# A helical minibinder against an RCK N-terminal domain

The chosen site on this RCK N-terminal domain-containing protein from Chloroflexota posed a problem of mixed chemistry. Its largely helical surface interleaves leucine, isoleucine and methionine with amides and charged groups, so a partner had to cover hydrocarbon without stranding polar atoms away from water.

Target sequence: MYYSFKHEFLINNSYTYQMTEEKLQQNHEIKKLRIVILGYNNFTTSIIQKFHEESSSVSIICDLEKIPPVHKKNFLNQNNINLHQITNSLINDFSNVRIKESDLFLAVTDSDLLNLMAIQISQNIFHIPKNKAMCIISNEDLAKIYINIGIKCINTSHVITENISNELNRQ

Starting binder: MSKKLSKEQKEKIKDLLRKNKPILKKLWDVYNSDDSDDDKDKKYDKLQEQFYKNLKKIQKIVKESD

Modelled complex:
Amino acid sequence: MYYSFKHEFLINNSYTYQMTEEKLQQNHEIKKLRIVILGYNNFTTSIIQKFHEESSSVSIICDLEKIPPVHKKNFLNQNNINLHQITNSLINDFSNVRIKESDLFLAVTDSDLLNLMAIQISQNIFHIPKNKAMCIISNEDLAKIYINIGIKCINTSHVITENISNELNRQ
Amino acid sequence: MSKKLSKEQKEKIKDLLRKNKPILKKLWDVYNSDDSDDDKDKKYDKLQEQFYKNLKKIQKIVKESD
């Protein structure tokens, strides 16, 4: 069963038993998500666009030189998007974005190995729950290994081919 | 595309996964230590490199089964 990541996550946060003055005053609105994204690419921009109305903040850890200047200017004009320069120390990078306070961590760099290292550091040093963290892995066999040890990995080629197969079966 | 891994390859991958557990514990210990920020950064770099090398070995085993 493929839960929408947005749907599952929103349900968990919408039913928290801790109430604040803000939540009581806005009881017909869904609480907005704090999202941390490792990497900048088409997945990153699609995630920002998809969760635009459901996020209170998005912190992006990436090589800032790879962001086109026009996009960087647009992000700086949005108060809820924060850009962080990736370093050689993921632990410092994650501390600086306050990853413990995030509702969702997504490791979506172009490197499978960086994504796998990042997800394991987030879980073992910052104690991010398994249902709050996800990574993208391009190699299917590598993804299967880490899924078997309880890491939420999405293999993009597999998702695409499954969608193609499902479309063929509907006809 | 996916090729079945041999029992020997599966055991090697399990060993590499086990080797990374104490590296994560050492990273946790450095994170909570009283070391200076500069000393912590040096230890993070070394430990993260060791962790990454074990991931590379797992990736290599997976690719060799193709």

The binder had 66 residues and met the target mainly through two helices; residues numbered 88 or higher are therefore always the target's. All structures and effects described here were computed by a structure prediction model, and real binding may differ. Each mutant was built on, and compared with, the running best, initially the starting binder.

## The middle of the interface

The first mutant was L24F+Y44A+F51W. Binder Leu24 had rested against target Gln120 and Asn124, Tyr44 against Ile91 and Asn92, and Phe51 against Met117 and Gln120. Predicted affinity fell sharply. The complex could not be modelled reliably, though enlarging two side chains beside Gln120 may have crowded the interface.

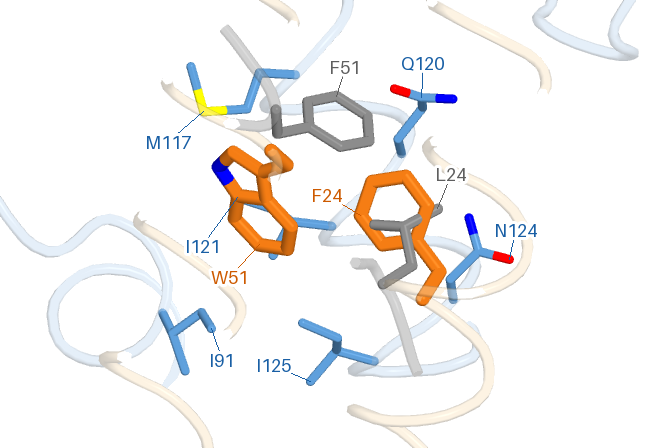
L24F and F51W near Met117, Gln120 and Asn124, with old side chains gray, new ones orange and target residues blue. Each close-up shows one of several predicted models, with close polar atoms joined by dashes; some don't hold up in repeat predictions, and the text doesn't count them.

L24V+K56E shortened the same leucine and reversed the charge of Lys56, which lay against target Leu113. The result was a large predicted loss. Val24 reached Asn124 but not Gln120, Glu56 still met Leu113, and binder Leu55 lost Leu116. Thinner packing was a plausible cause, although the charge reversal could not be excluded.

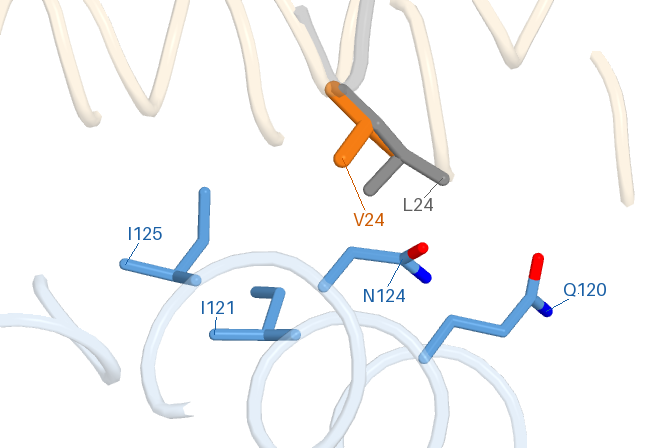
L24V beside Gln120, Ile121, Asn124 and Ile125.

L24N+K56L+I58Y replaced both residues again, together with Ile58, which only grazed target Leu142, Ile145 and Tyr146. This was computed to be strongly unfavorable. No dependable binding mode emerged, leaving no contacts from which to infer a cause.

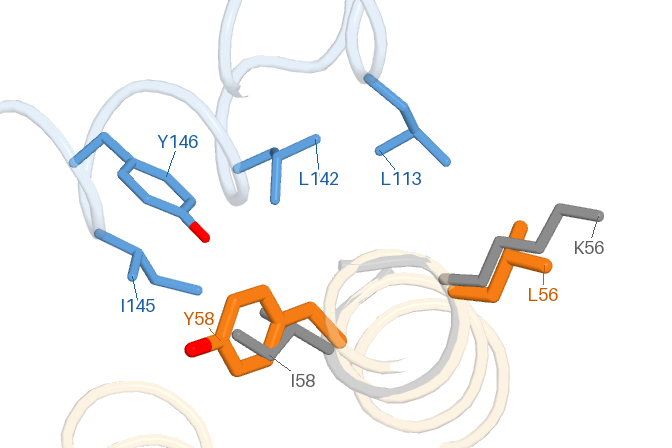
I58Y and K56L, laid onto the earlier design's pose, near Leu113, Leu142, Ile145 and Tyr146.

## The flanks and the Leu113–Met117 patch

In L27Q+V62E+D66Y, the outgoing Leu27 had covered target Ile91 and Ile125, Val62 had touched Asp141, and Asp66 had placed a like charge near that aspartate. Predicted affinity dropped steeply. The binder's placement became uncertain; conceivably Glu62 recreated the repulsion removed at position 66, while Gln27 suited the isoleucines poorly.

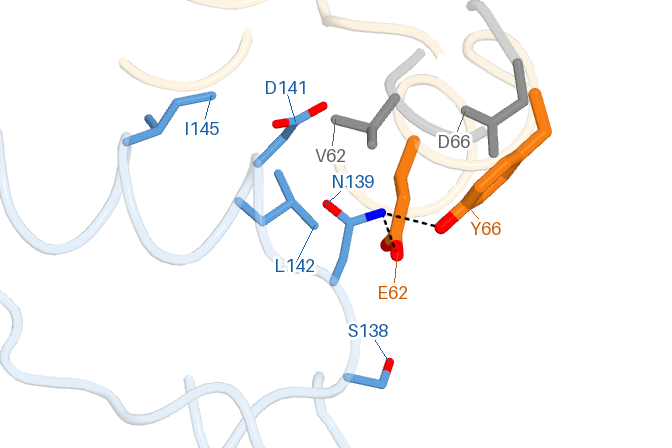
V62E and D66Y near Asn139, Asp141, Leu142 and Ile145.

Y52E+K56A+V62A removed Tyr52 from target Leu113 and Met117, Lys56 from Leu113, and Val62 from Asp141. A large predicted loss followed. Glu52 retained only Met117, and both alanines made marginal contact. Although binder Gln59 picked up Leu142, the exposure of Leu113 probably cost more.

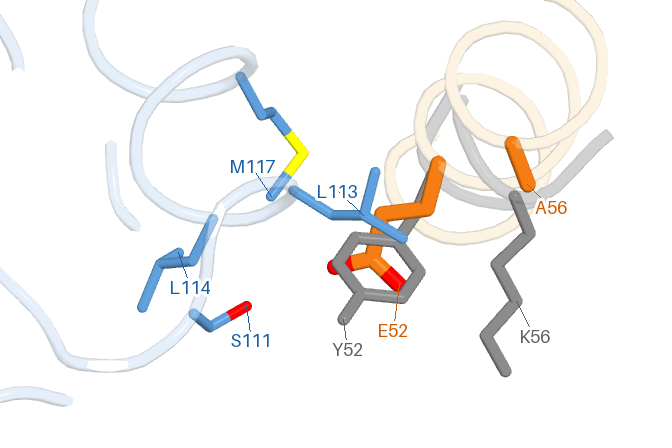
Y52E and K56A beside Leu113, Leu114 and Met117.

F51Y+Y52F moved a hydroxyl between neighboring rings: Phe51, against Met117 and Gln120, and Tyr52, against Leu113 and Met117. The exchange was computed to be highly unfavorable. Tyr51 hydrogen-bonded to Gln120 and Phe52 added Leu114, while binder Leu55 lost Leu116. These contacts did not readily explain so large an effect.

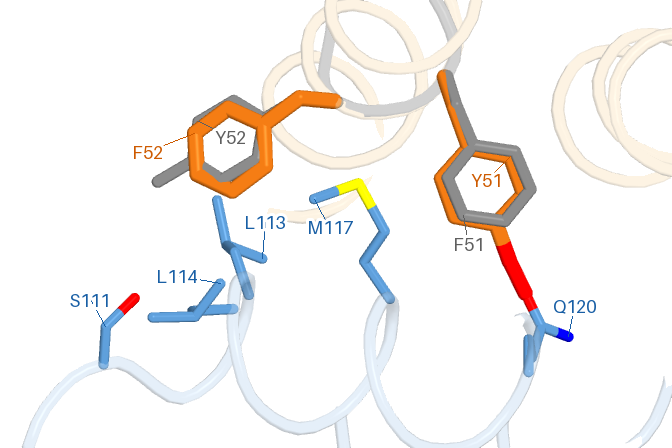
Y52F and F51Y against Leu113, Leu114, Met117 and Gln120.

## The Ile91–Ile125 surface and its neighbors

K25Y+W28N+Q59I altered Lys25, which had no consistent partner, Trp28, which lay on target Ile125 and His127, and Gln59, which touched Leu113. Predicted affinity rose, and this mutant became the running best. Tyr25 now covered Ile125, Asn28 sat against Ile91 and Ile125, and Ile59 met Leu142. Elsewhere, binder Leu27 and Tyr31 left Ile125, Tyr31 gained Asn92, and Tyr44 reached Asn88 and Ser89. The new nonpolar pairings probably helped, but no substitution could be credited alone.

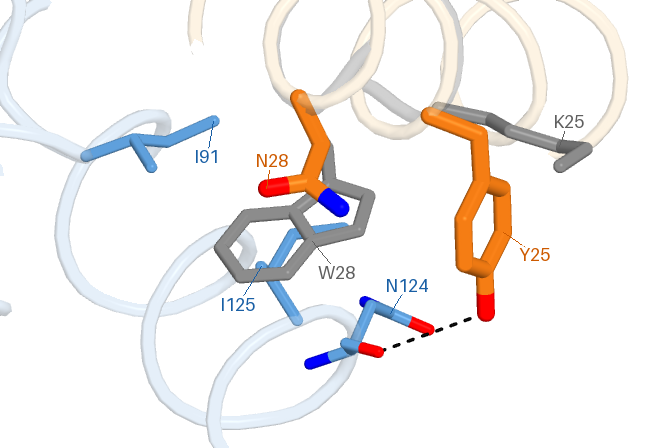
W28N and K25Y near Ile91, Asn124 and Ile125, with the old binder laid onto the new pose.

L27V+Y52G reduced Leu27, by then only brushing Ile91, and Tyr52, which now spanned Leu113, Leu114 and Met117. The outcome was a predicted loss. Val27 remained peripheral, Gly52 scarcely reached Leu113, and binder Lys56 lost that residue. New contacts, including a hydrogen bond from binder Tyr44 to Ser89, apparently did not compensate for the missing ring; glycine also tends to destabilize helices.

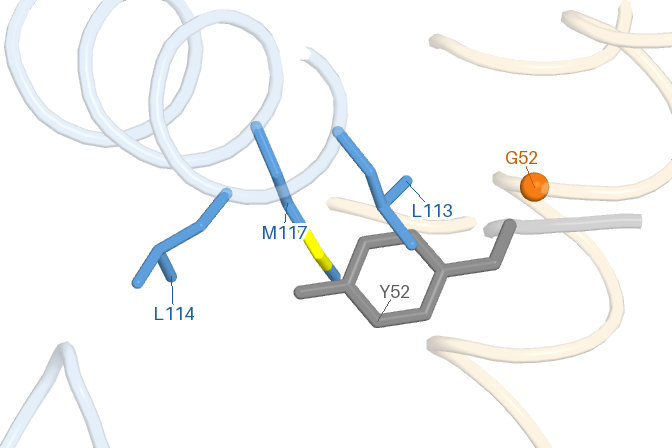
Y52G opposite Leu113, Leu114 and Met117.

L24F+Y52V paired a substitution of Leu24, still against Gln120 and Asn124, with another of Tyr52 on its hydrophobic patch. Predicted affinity fell heavily. Phe24 added Ile121, but Val52 gave up Leu114, and binder Tyr25 and Asn28 lost Ile125 and Ile91, respectively. The bulkier residue may have displaced the first helix while the smaller one left the patch less well covered.

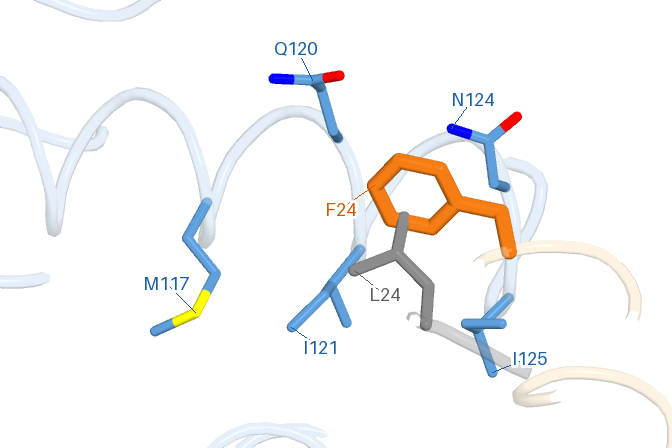
L24F among Gln120, Ile121, Asn124 and Ile125.

## The amino terminus and the aromatic pair

S2P+Y52F changed Ser2, a loop residue with no persistent contact in the running best, and removed the hydroxyl from Tyr52 over Leu113, Leu114 and Met117. It was computed to be favorable and was carried forward. Pro2 settled against target Asp141 and Ile145, binder Lys4 formed a salt bridge with Asp141, and Phe52 kept the tyrosine's partners. Proline may have stiffened the loop in a useful position. The result also cast suspicion on F51Y in the earlier hydroxyl exchange, although the backgrounds differed.

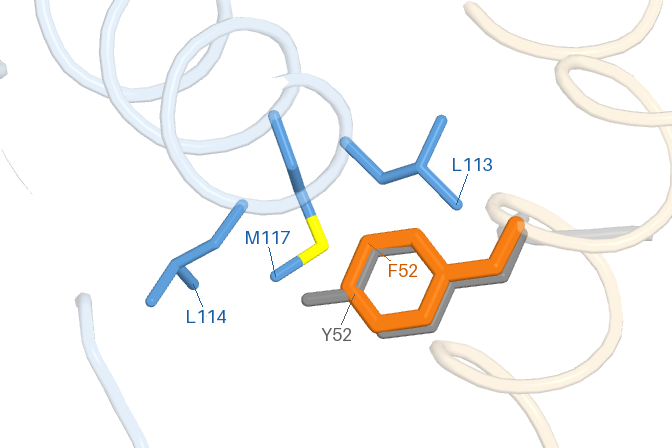
Y52F over Leu113, Leu114 and Met117.

L27W+D41A involved two marginal residues, Leu27 near target Ile91 and Ile121, and Asp41 near Asn88. There was a large predicted loss. Trp27 engaged Ser89, Ile91 and Met117, and Ala41 stayed marginal, but binder Gln48 lost its hydrogen bond to the Asn88 backbone. The indole may have gained its contacts by wedging into the space around that bond.

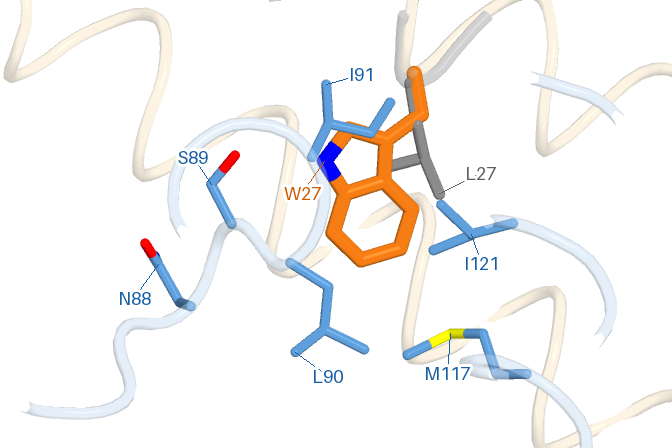
L27W near Asn88, Ser89, Ile91 and Met117.

P2I+F51I+F52W replaced Pro2 on Asp141 and Ile145, Phe51 on Met117, and Phe52 on Leu113, Leu114 and Met117. Predicted affinity declined drastically. The model found no trustworthy arrangement of the chains, so a loosened loop could not be distinguished from a misshapen aromatic pair.

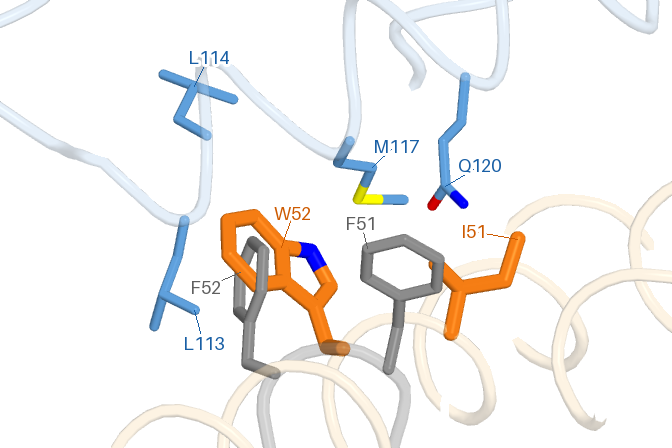
F52W and F51I near Leu113, Leu114, Met117 and Gln120.

## The Gln120–Asn124 face and the second helix

L24A+I58H+I59F truncated Leu24 at Gln120 and Asn124 and put rings in place of Ile58, at the fringe of Leu142 and Ile145, and Ile59, on Leu142. The combination was computed to be very unfavorable. His58 hydrogen-bonded to Tyr146 and Phe59 kept Leu142, but Ala24 lay against Ile125 instead of its former partners. The Lys4 salt bridge and the contact of Pro2 with Ile145 disappeared, suggesting that the binder had shifted.

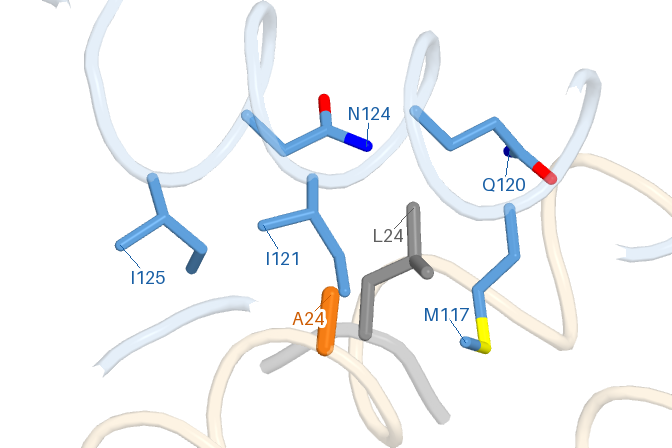
L24A opposite Gln120, Asn124 and Ile125.

L24N+Y44R offered polar replacements for Leu24, beside the two target amides, and Tyr44, beside Asn88 and Ser89. Predicted affinity fell. Asn24 hydrogen-bonded to Asn124, and Arg44 to both the side chain and backbone of Asn88, while binder Asp45 lost its own bond to Asn88. The new bonds may not have repaid the cost of removing polar groups from water.

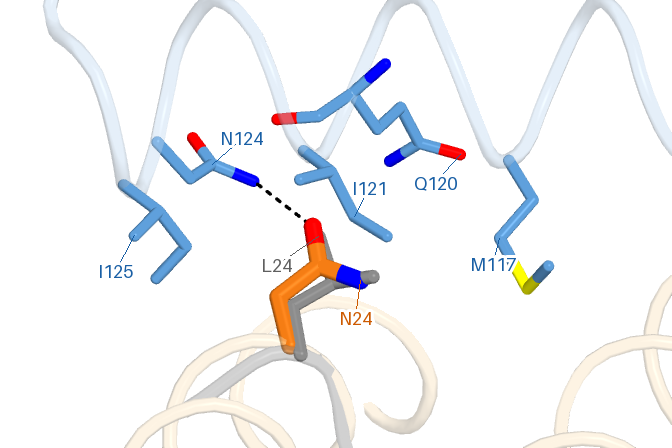
L24N among Gln120, Ile121, Asn124 and Ile125.

L24E+Y31F changed the same leucine and took the hydroxyl from Tyr31, which lay on target Ile91 and Asn92. This gave a predicted loss. Phe31 preserved those contacts, while Glu24 hydrogen-bonded to Asn124 and lay against Gln120, Ile121 and Ile125. A carboxylate beside the isoleucines was the likelier liability, though it was not tested alone.

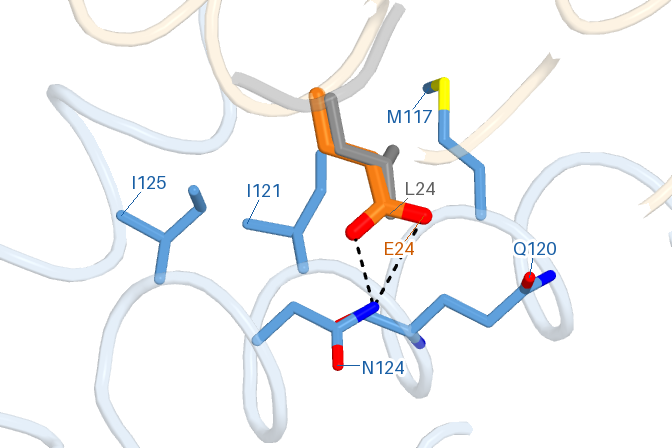
L24E among Gln120, Ile121, Asn124 and Ile125.

Y44I+L55V shrank Tyr44, against Asn88 and Ser89, and Leu55, against Leu113, Leu116 and Tyr146. It produced a predicted gain and became the running best. Ile44 retained Asn88, while Val55 kept Leu113 and traded its other partners for Leu142. Smaller side chains perhaps let the second helix seat more comfortably, but the contacts alone did not establish why.

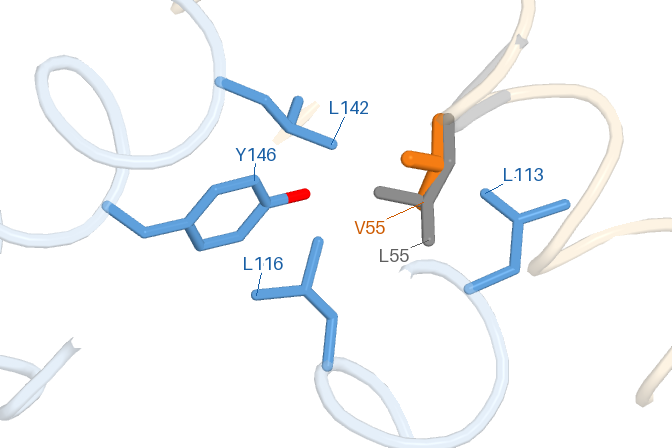
L55V among Leu113, Leu116, Leu142 and Tyr146.

## What the site asks of a binder

The best design overall combined S2P+K25Y+W28N+Y44I+Y52F+L55V+Q59I. Its interface was modelled with confidence, and its predicted affinity was far above that of the starting binder.

Final binder: MPKKLSKEQKEKIKDLLRKNKPILYKLNDVYNSDDSDDDKDKKIDKLQEQFFKNVKKIIKIVKESD

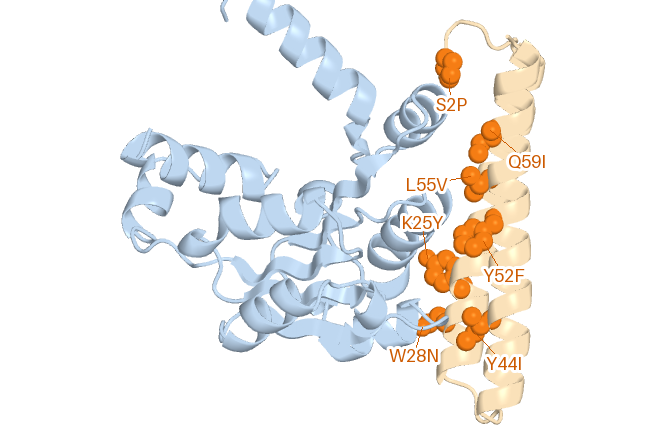
The final complex, with the target pale blue, the binder pale orange and side chains that differ from the start as orange spheres.

Because substitutions always came in groups, preferences at single positions remained inferences. On the first helix, the predictions favored leucine at 24 against target Gln120 and Asn124; every mutant with a larger, smaller or polar residue there lost predicted affinity. Around it, they favored Tyr25 and a compact Asn28 over Ile125, an aromatic residue at 31 on Ile91, and Ile13 and Leu17 on Ile145, Tyr146 and Ile149, although those two were never varied.

On the second helix, the predictions favored phenylalanines at 51 and 52 over the Leu113–Leu114–Met117 patch, Lys56 alongside Leu113, and branched aliphatic residues at 44, 55 and 59, the last two meeting Leu142. The favored polar contacts were hydrogen bonds from Asp45 and Gln48 to target Asn88, and a salt bridge from Lys4 to Asp141, with Pro2 packed nearby.

The predictions argued against losing the ring at 52, altering Phe51, placing tryptophan at 27, or putting glutamate at 62 beside Asp141. Added hydrogen bonds and broader contact repeatedly accompanied predicted losses, so the model appeared to favor well-sized nonpolar side chains that left the existing polar contacts intact.